# Editing a nanobody against a PEGA domain-containing protein

The target is a bacterial PEGA domain-containing protein.

Target sequence: MSQIWSLMAKKSLLITAAGAMLFLSGCAGSTQFGAAKISSDPEGAEVVNLRDNSHLGTTPVNVSFAGDAGTSEFMTIQLRKQGYIDKITTFWVNKRHKTALEADDNAIDISVTLEKTGNN

Starting nanobody, numbered sequentially along the chain: QVQLQESGGGLVQAGGSLRLSCAASGNTFGIVLTGWYRQAPGKEREFVAGIFWDGSTTYADSVKGRFTISRDNAKNTVYLQMNSLKPEDTAVYYCAVLTGDPRDSRQQELYWGQGTQVTVSS

Here is the predicted structure of the unmutated complex.
């Protein structure tokens, strides 16, 4: 599950994974998909999954999940950008779409505002 | 709403150990994550370790196997046991607490302590 996570954070793999969905479609059943689009103001923040220290990409970045129908992914992420205070946030992504493409088209939006560092 | 007090910093020889404490007070309901960050002179603040509401833990690669985070819920206190300390562990260590609704990032707040100095001499 985490391996699919990091691979699907890269846009080019998601595009080629549309062809790879034929492998997953051959296993009709309980597998469902969820997705999130992580964005920040300002853009260009590094996103790290704090549960396993994996790098998810730089905002804006899409992340996708596959797994048992009706299950959820609980995400804890850190956003880092030079000159800005690190931001930690959490969210849930429900796996409720029958295809990865549908999930990506209906990705939940996770928007984070970063604050500049300073001696305030 | 949440006040954090770090303690346990100090001067220690390389190879030694320290235990940091982070005591939380105020409105401590809904703590999602308590973590430790550190900032060495001239460097950006970096994540060290965290403990989640469900008791699971995560560590920066540079401290895995040497540092252990733990929690005493009765005291609203999180501990960072730091073993096999190295000079590169020298930094101000900050406790951080994430509170709020875990389902909605816009309903979350991150609180910081004042920091405690850790100095590891060679």
């Amino acid at each position: 599950m985490s391996q699919i996570w990091s691979l699907m954070a890269k846009k080019s793999l998601l595009i080629t994974a549309a062809g790879a969905m034929l492998f997953l479609s051959g296993c009709a059943g309980s597998t469902q998909f969820g997705a999130a689009k992580i964005s920040s103001d300002p853009e260009g923040a590094e996103v790290v999954n704090l549960r396993d220290n994996s790098h998810l990409g730089t905002t804006p970045v899409n992340v996708s999940f596959a797994g048992d129908a009706g299950t959820s992914e609980f995400m804890t992420i850190q956003l880092r950008k030079q000159g800005y205070i690190d931001k930690i946030t959490t969210f849930w992504v429900n796996k409720r779409h029958k295809t990865a493409l549908e999930a990506d088209d209906n990705a939940i939006d996770i928007s984070v505002t970063l604050e500049k560092t300073g001696n305030n | 709403q949440v006040q954090l007090q770090e303690s346990g910093g100090g001067l220690v020889q390389a190879g030694g150990s320290l235990r940091l404490s982070c005591a939380a007070s105020g409105n401590t309901f809904g703590i999602v994550l308590t973590g430790w960050y550190r900032q060495a002179p001239g460097k950006e603040r970096e994540f060290v370790a965290g403990i989640f509401w469900d008791g699971s833990t995560t560590y920066a690669d540079s401290v895995k196997g040497r540092f252990t985070i733990s929690r005493d819920n009765a005291k609203n206190t999180v501990y960072l046991q730091m073993n096999s300390l190295k000079p590169e562990d020298t930094a101000v260590y900050y406790c951080a607490v994430l509170t709020g609704d875990p389902r909605d990032s816009r309903q979350q707040e991150l609180y910081w302590g004042q920091g405690t100095q850790v100095t590891v001499s060679s």

Every structure and binding outcome here is a computed prediction, with no measurement behind it.

## 1. Positions 52, 58 and 105

The first mutant combines Phe52→Tyr and Thr58→Ala in CDR2 with Ser105→Gly in CDR3. Phe52 rests against target Arg51 and Thr76, Thr58 packs on target Leu50 and hydrogen-bonds to its backbone, and Ser105 meets target Thr89.

Once these edits are made, the binder is predicted to bind more loosely, and the starting design remains the incumbent. No reliable pose emerges. Shortening two contacting side chains may leave gaps, though the added tyrosine hydroxyl could also matter.

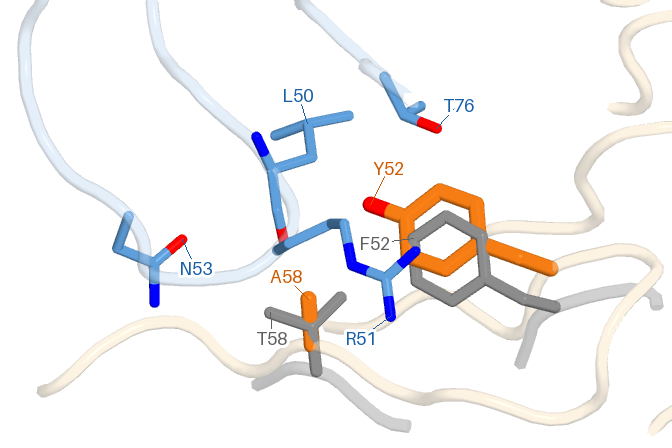
Phe52→Tyr and Thr58→Ala near target Leu50, Arg51, Asn53 and Thr76, with old side chains gray, new ones orange and target residues blue. Here and below, any dashes link polar atoms that lie close in one sampled model; the text goes by what most predictions agree on, which may be fewer bonds.

## 2. Positions 53 and 58

Trp53→Ile replaces a CDR2 ring that lies on target Phe74, while Thr58→Trp enlarges the residue beside target Leu50.

The pair seems to hurt predicted binding and is dropped. The complex cannot be modelled with confidence, so lost aromatic packing and crowding at 58 both remain possible causes.

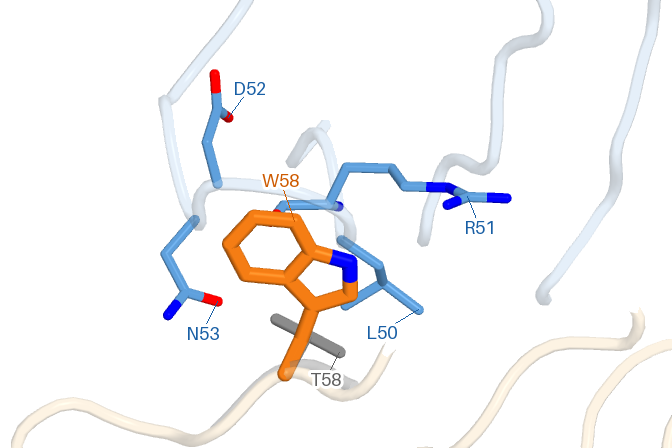
Thr58→Trp, overlaid on the earlier pose, near target Leu50, Arg51, Asp52 and Asn53.

## 3. Positions 54, 58 and 110

This mutant carries Asp54→Val, Thr58→Met and Leu110→Gln. In CDR2, Asp54 forms a salt bridge with target Arg51 and Thr58 holds target Leu50. In CDR3, Leu110 grazes target Asp86 and Ile88.

The mutant outperforms the incumbent in prediction and replaces it. The pose shifts: Val54 has no stable partner, Gln110 brushes target Lys87 and Ile88, and Met58 spreads across target Leu50, Arg51 and Thr76. Framework Asp61 and Trp112 reach target Asn53 and Ile85, respectively, while some CDR1 and CDR2 packing lapses. Methionine's flexible reach plausibly helps, but the edits cannot be separated.

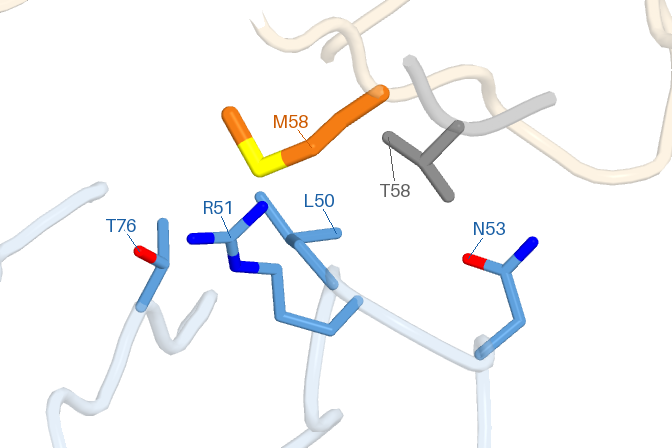
Thr58→Met beside target Leu50, Arg51, Asn53 and Thr76.

## 4. Positions 32 and 105

Val32→Ile lengthens a CDR1 residue with no consistent target contact. Ser105→Thr adds a methyl group to the residue against target Thr89.

Predicted affinity is raised greatly, and this mutant becomes the incumbent. Ile32 only skims target Thr90. Thr105 keeps the packing and adds hydrogen bonds to target Thr89 and the Thr90 backbone. Its branch probably steadies the hydroxyl against this strand, although Ile32 may contribute.

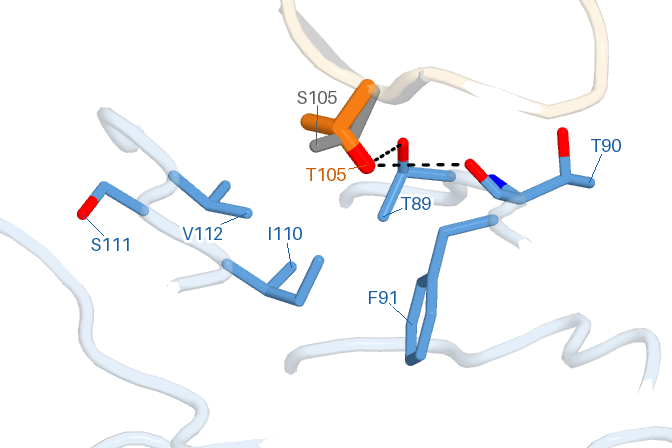
Ser105→Thr near target Thr89, Thr90 and Phe91.

## 5. Positions 58 and 98

Met58→Val shortens the side chain lying on target Leu50 and Thr76. Leu98→Trp enlarges a CDR3 residue that lightly touches target Ile88 and Thr89.

Together the edits strongly disfavor modelled binding, and the incumbent stays. There is no dependable pose to inspect. Valine may fall short of methionine's partners, or tryptophan may not fit.

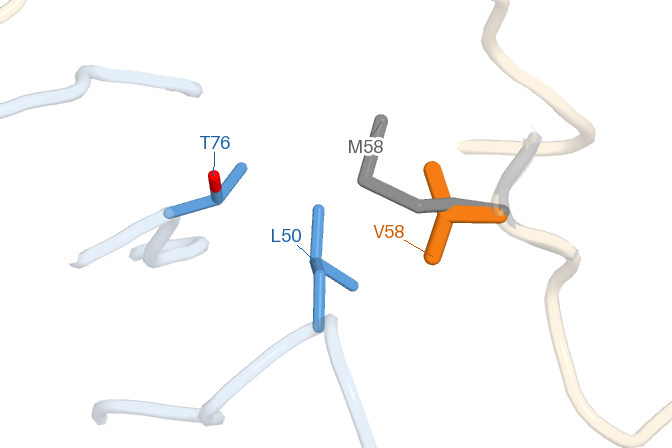
Met58→Val, overlaid on the earlier pose, with target Leu50 and Thr76.

## 6. Positions 104, 105 and 108

Asp104→Tyr, Thr105→Arg and Gln108→Asp all fall in CDR3. Asp104 grazes target Thr90, while Thr105 and Gln108 hydrogen-bond to target Thr89 and Thr90.

The combination pushes predicted binding sharply downward and is discarded. No credible pose forms. Long arginine and short aspartate probably cannot reproduce the bonding geometry, and each brings a charge to neutral partners.

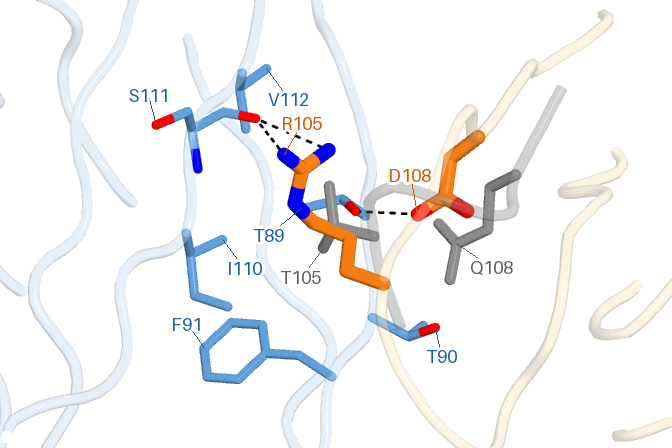
Thr105→Arg and Gln108→Asp near target Thr89, Thr90 and Phe91.

## 7. Positions 33 and 58

Leu33→His alters a CDR1 residue in slight contact with target Ile88. Met58→Phe puts a ring where methionine meets target Leu50 and Thr76.

With both in place, the binder is expected to bind far more loosely, so neither is kept. Its placement is uncertain. A polar group beside the target's isoleucine and a rigid ring at 58 are both plausible liabilities.

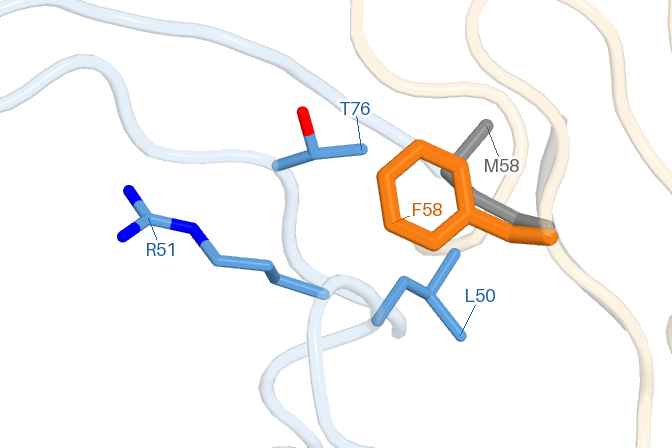
Met58→Phe, overlaid on the earlier pose, with target Leu50, Arg51 and Thr76.

## 8. Positions 105 and 110

Thr105→Ser and Gln110→Leu restore two starting residues. Thr105 is hydrogen-bonded to target Thr89 and Thr90, and Gln110 brushes target Lys87 and Ile88.

The reversions appear to hurt predicted binding badly, and the incumbent holds. Leu110 packs on target Lys87. Ser105 still touches target Thr89 but loses the hydrogen bonds despite having a hydroxyl, which supports the idea that threonine's branch orients that group. The loss of glutamine may also count.

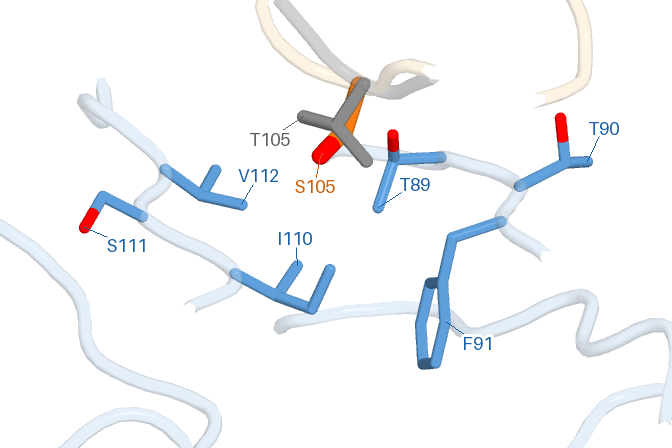
Thr105→Ser near target Thr89, Thr90 and Phe91.

## 9. Positions 58, 102 and 104

Met58→Phe is joined by Pro102→Leu and Asp104→His. Met58 covers target Leu50 and Thr76, and Asp104 skims target Thr90. Pro102, in CDR3, packs on target Phe74 and hydrogen-bonds through its backbone to target Thr90 and Phe91.

The mutant falls far below the incumbent in prediction and is set aside. Phe58 meets target Leu50 and Arg51, and His104 finds no lasting partner. Leu102 packs on target Phe74, Thr90 and Trp92, but the backbone bonds disappear, as do binder bonds to target Asn53. Extra packing seems a poor exchange for them.

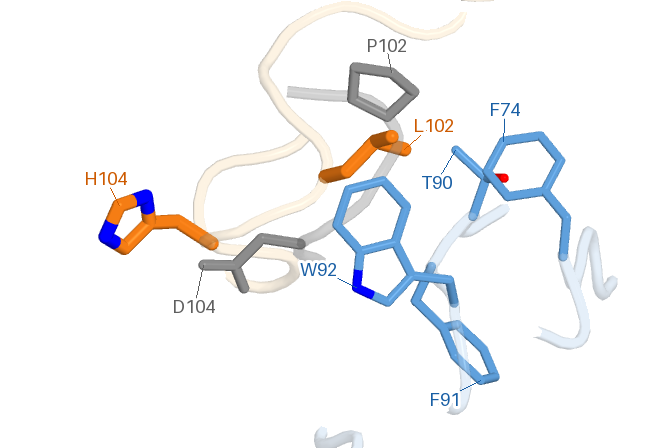
Pro102→Leu and Asp104→His near target Phe74, Thr90, Phe91 and Trp92.

## 10. Positions 52 and 54

Phe52→Leu trims the residue against target Phe74, Thr76 and Thr90. Val54→Asp restores the starting residue at a position now without steady contact.

Predicted affinity is raised, and the mutant takes over as incumbent. Leu52 touches only target Phe74, and Asp54 does not recover its salt bridge. The gains lie in the framework: Tyr37 packs on and hydrogen-bonds to target Gln78, and Glu44 pairs with target Arg80. A smaller residue at 52 may let the framework settle closer.

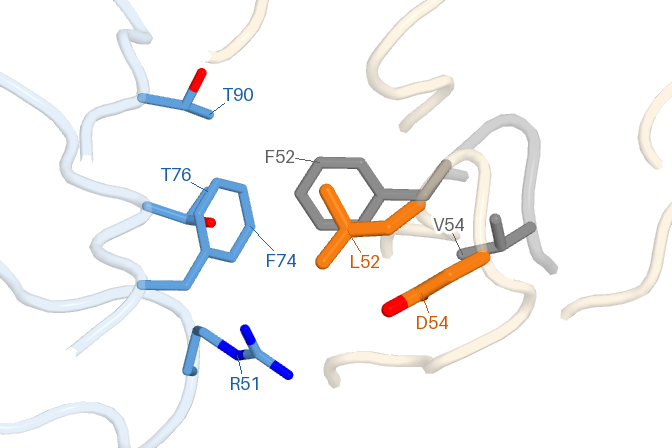
Phe52→Leu and Val54→Asp near target Arg51, Phe74, Thr76 and Thr90.

## 11. Positions 53 and 102

Trp53→Val removes a ring lying on target Phe74 and Trp92. Pro102→Phe replaces a residue that packs on target Trp92 and bonds through its backbone to target Thr90.

These edits disfavor modelled binding and are not retained. Phe102 keeps those contacts, adds packing on target Phe74 and bonds to the target's Phe91 backbone. Val53 loses touch with the target, making the missing tryptophan the likelier cost.

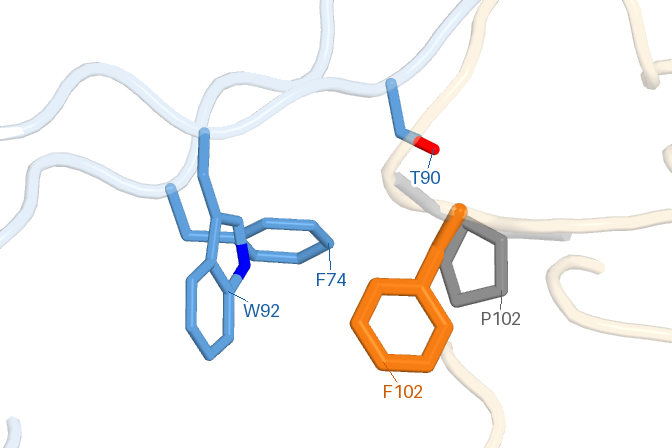
Pro102→Phe with target Phe74, Thr90 and Trp92.

## 12. Positions 32 and 108

Ile32→Val shortens a residue grazing target Thr90. Gln108→Pro removes the amide bonded to target Thr89 and Thr90.

The pair drives predicted binding steeply downward, leaving the incumbent in place. Val32 grazes the target as before, but Pro108, which cannot donate hydrogen bonds, barely meets its threonines. The framework exchanges target Gln78 and Arg80 for Gly83, Ile85 and Asp86. Losing the amide probably loosens the CDR3 anchor.

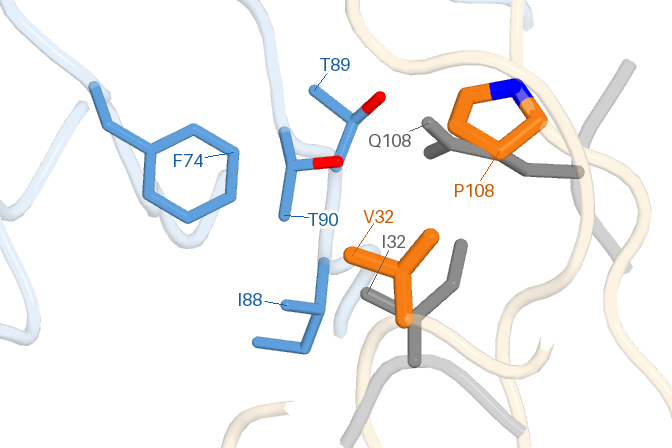
Gln108→Pro and Ile32→Val near target Phe74, Ile88, Thr89 and Thr90.

## 13. Positions 52 and 110

The edits are Leu52→Phe and Gln110→Leu. Leu52 rests on target Phe74, and Gln110 now hydrogen-bonds to the backbone of target Asp86 and Ile88.

Once they are made, modelled binding is much looser, and both are rejected. Phe52 adds contact with target Thr76, yet the framework links to target Gln78 and Arg80 vanish. Leu110 has no polar group to continue glutamine's bonds and only brushes target Asp86 and Lys87. Either loss could explain the decline.

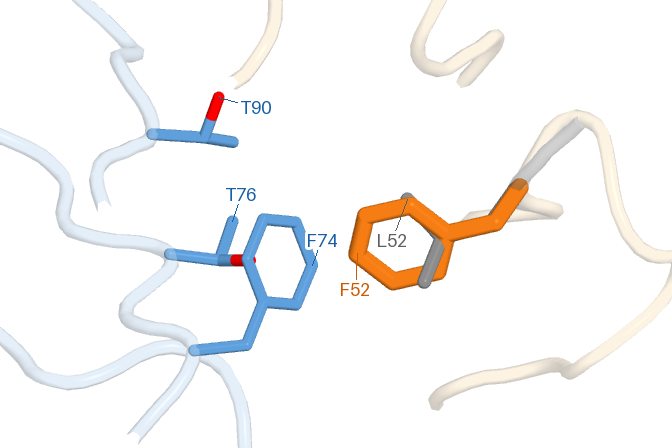
Leu52→Phe, with the old binder overlaid on the new pose, near target Phe74, Thr76 and Thr90.

## 14. Positions 58 and 108

Met58→Glu introduces a charge where methionine packs on target Leu50, Arg51 and Thr76. Gln108→Tyr replaces the amide bonded to target Thr89 and Thr90.

The edits seem to do great harm to predicted binding, so the incumbent stands. No trustworthy pose results. Glutamate may suit this packing site poorly despite the nearby arginine, and tyrosine is unlikely to mimic glutamine's bonding.

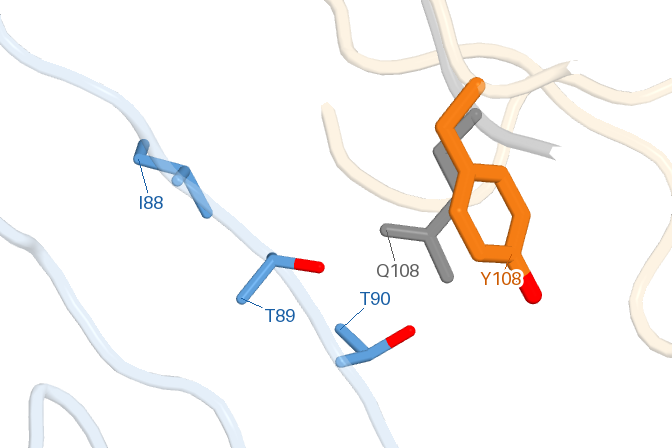
Gln108→Tyr, overlaid on the earlier pose, with target Ile88, Thr89 and Thr90.

## 15. Positions 56 and 102

Ser56→Ala strips the hydroxyl from a CDR2 residue grazing target Arg51. Pro102→Asn makes polar the residue against target Thr90 and Trp92.

This mutant underperforms the incumbent in prediction and is dropped. Ala56 makes no steady contact. Asn102 keeps the backbone bond, packs on target Phe74 and hydrogen-bonds to target Trp92. However, binder Trp53 leaves target Phe74 and binder Tyr37 loses its bond to target Gln78. Proline's rigidity may help preserve the surrounding fit.

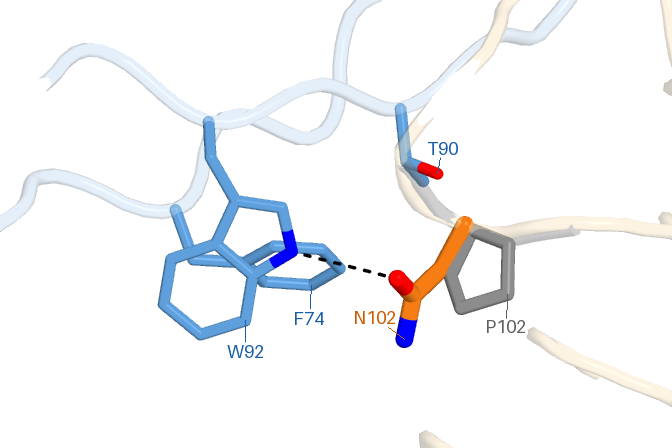
Pro102→Asn with target Phe74, Thr90 and Trp92.

## 16. Positions 52 and 59

Leu52→Phe is paired with Tyr59→His. Leu52 contacts target Phe74, and Tyr59, also in CDR2, bonds through its backbone to target Asn53.

Predicted affinity is lowered greatly, and the incumbent is kept. His59 barely reaches target Asn53. Phe52 spreads over target Arg51, Phe74 and Thr76, while binder Tyr37 again loses target Gln78 and binder Arg45 loses its backbone bond to target Arg80. The recurrence suggests that the ring holds the framework away.

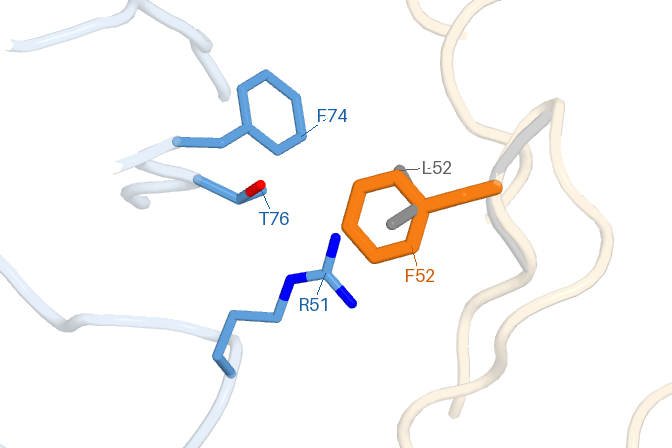
Leu52→Phe, with the old binder overlaid on the new pose, near target Arg51, Phe74 and Thr76.

## 17. Positions 59 and 103

Tyr59→His now accompanies Arg103→Asp. Tyr59 makes its backbone bond to target Asn53, and Arg103, in CDR3, lies on target Trp92.

The edits have a roughly neutral influence on modelled binding, and the incumbent is unchanged. His59 preserves the bond, while Asp103 packs on target Trp92 and hydrogen-bonds to its backbone. Unless the effects cancel, both positions are tolerant, which points to Phe52 as the previous mutant's main liability.

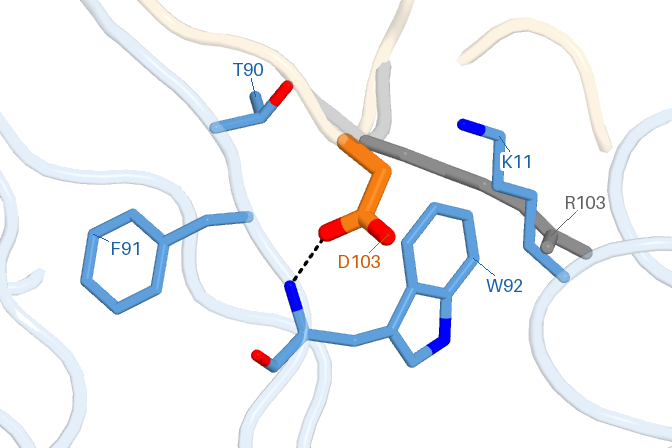
Arg103→Asp, with the old binder overlaid on the new pose, near target Lys11, Thr90, Phe91 and Trp92.

## 18. Positions 52, 103 and 108

This mutant combines Leu52→Gln, Arg103→Val and Gln108→His. The old residues contact target Phe74, Trp92 and the Thr89–Thr90 pair, respectively.

The combination pushes predicted binding far downward and is discarded. With no convincing pose, the cause is uncertain. Glutamine may suit the target's phenylalanine poorly, and histidine may not reach its threonines.

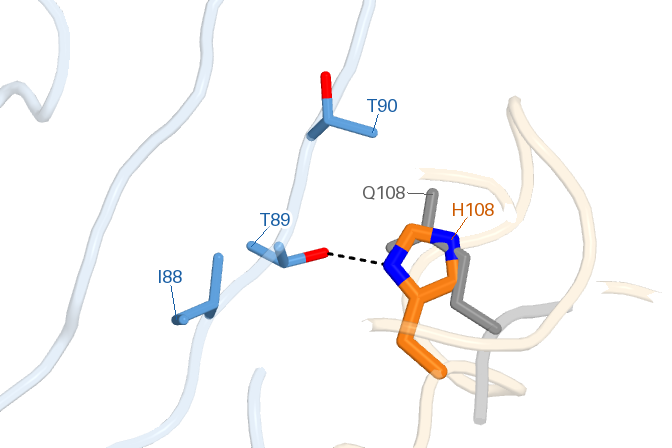
Gln108→His with target Ile88, Thr89 and Thr90.

## What the target wants from a binder

The best design is mutant 10, predicted to bind far better than the start through a confidently modelled interface. It carries Val32→Ile, Phe52→Leu, Thr58→Met, Ser105→Thr and Leu110→Gln.

Final sequence: QVQLQESGGGLVQAGGSLRLSCAASGNTFGIILTGWYRQAPGKEREFVAGILWDGSTMYADSVKGRFTISRDNAKNTVYLQMNSLKPEDTAVYYCAVLTGDPRDTRQQEQYWGQGTQVTVSS

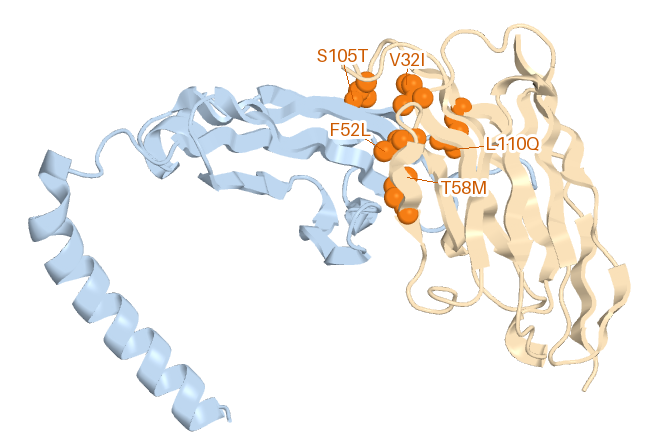
The final complex, with the target pale blue, the binder pale orange and side chains that differ from the start as orange spheres.

Because the edits always come in groups, individual preferences remain inferences. The predictions favor neutral hydrogen-bonding side chains along the target's Asp86–Thr90 stretch: branched Thr105 and the amide of Gln108 for its threonines, and Gln110 for its backbone. Binder Pro102 adds a backbone bond and packing on target Trp92.

In CDR2 they favor fitted hydrophobic packing: modest Leu52 against target Phe74, aromatic Trp53 across target Phe74 and Trp92, and flexible Met58 over target Leu50, Arg51 and Thr76. The framework completes the interface, with Tyr37 on target Gln78, Glu44 and Arg45 on target Arg80, and Asp61 on target Asn53. Binder positions 59 and 103 appear more forgiving.

The predictions discourage rings at binder positions 52 and 58, small aliphatic residues at 53, leucine at 110, and every tested replacement for Pro102, Thr105 or Gln108. Added local contact tends not to pay when hydrogen bonds elsewhere are lost.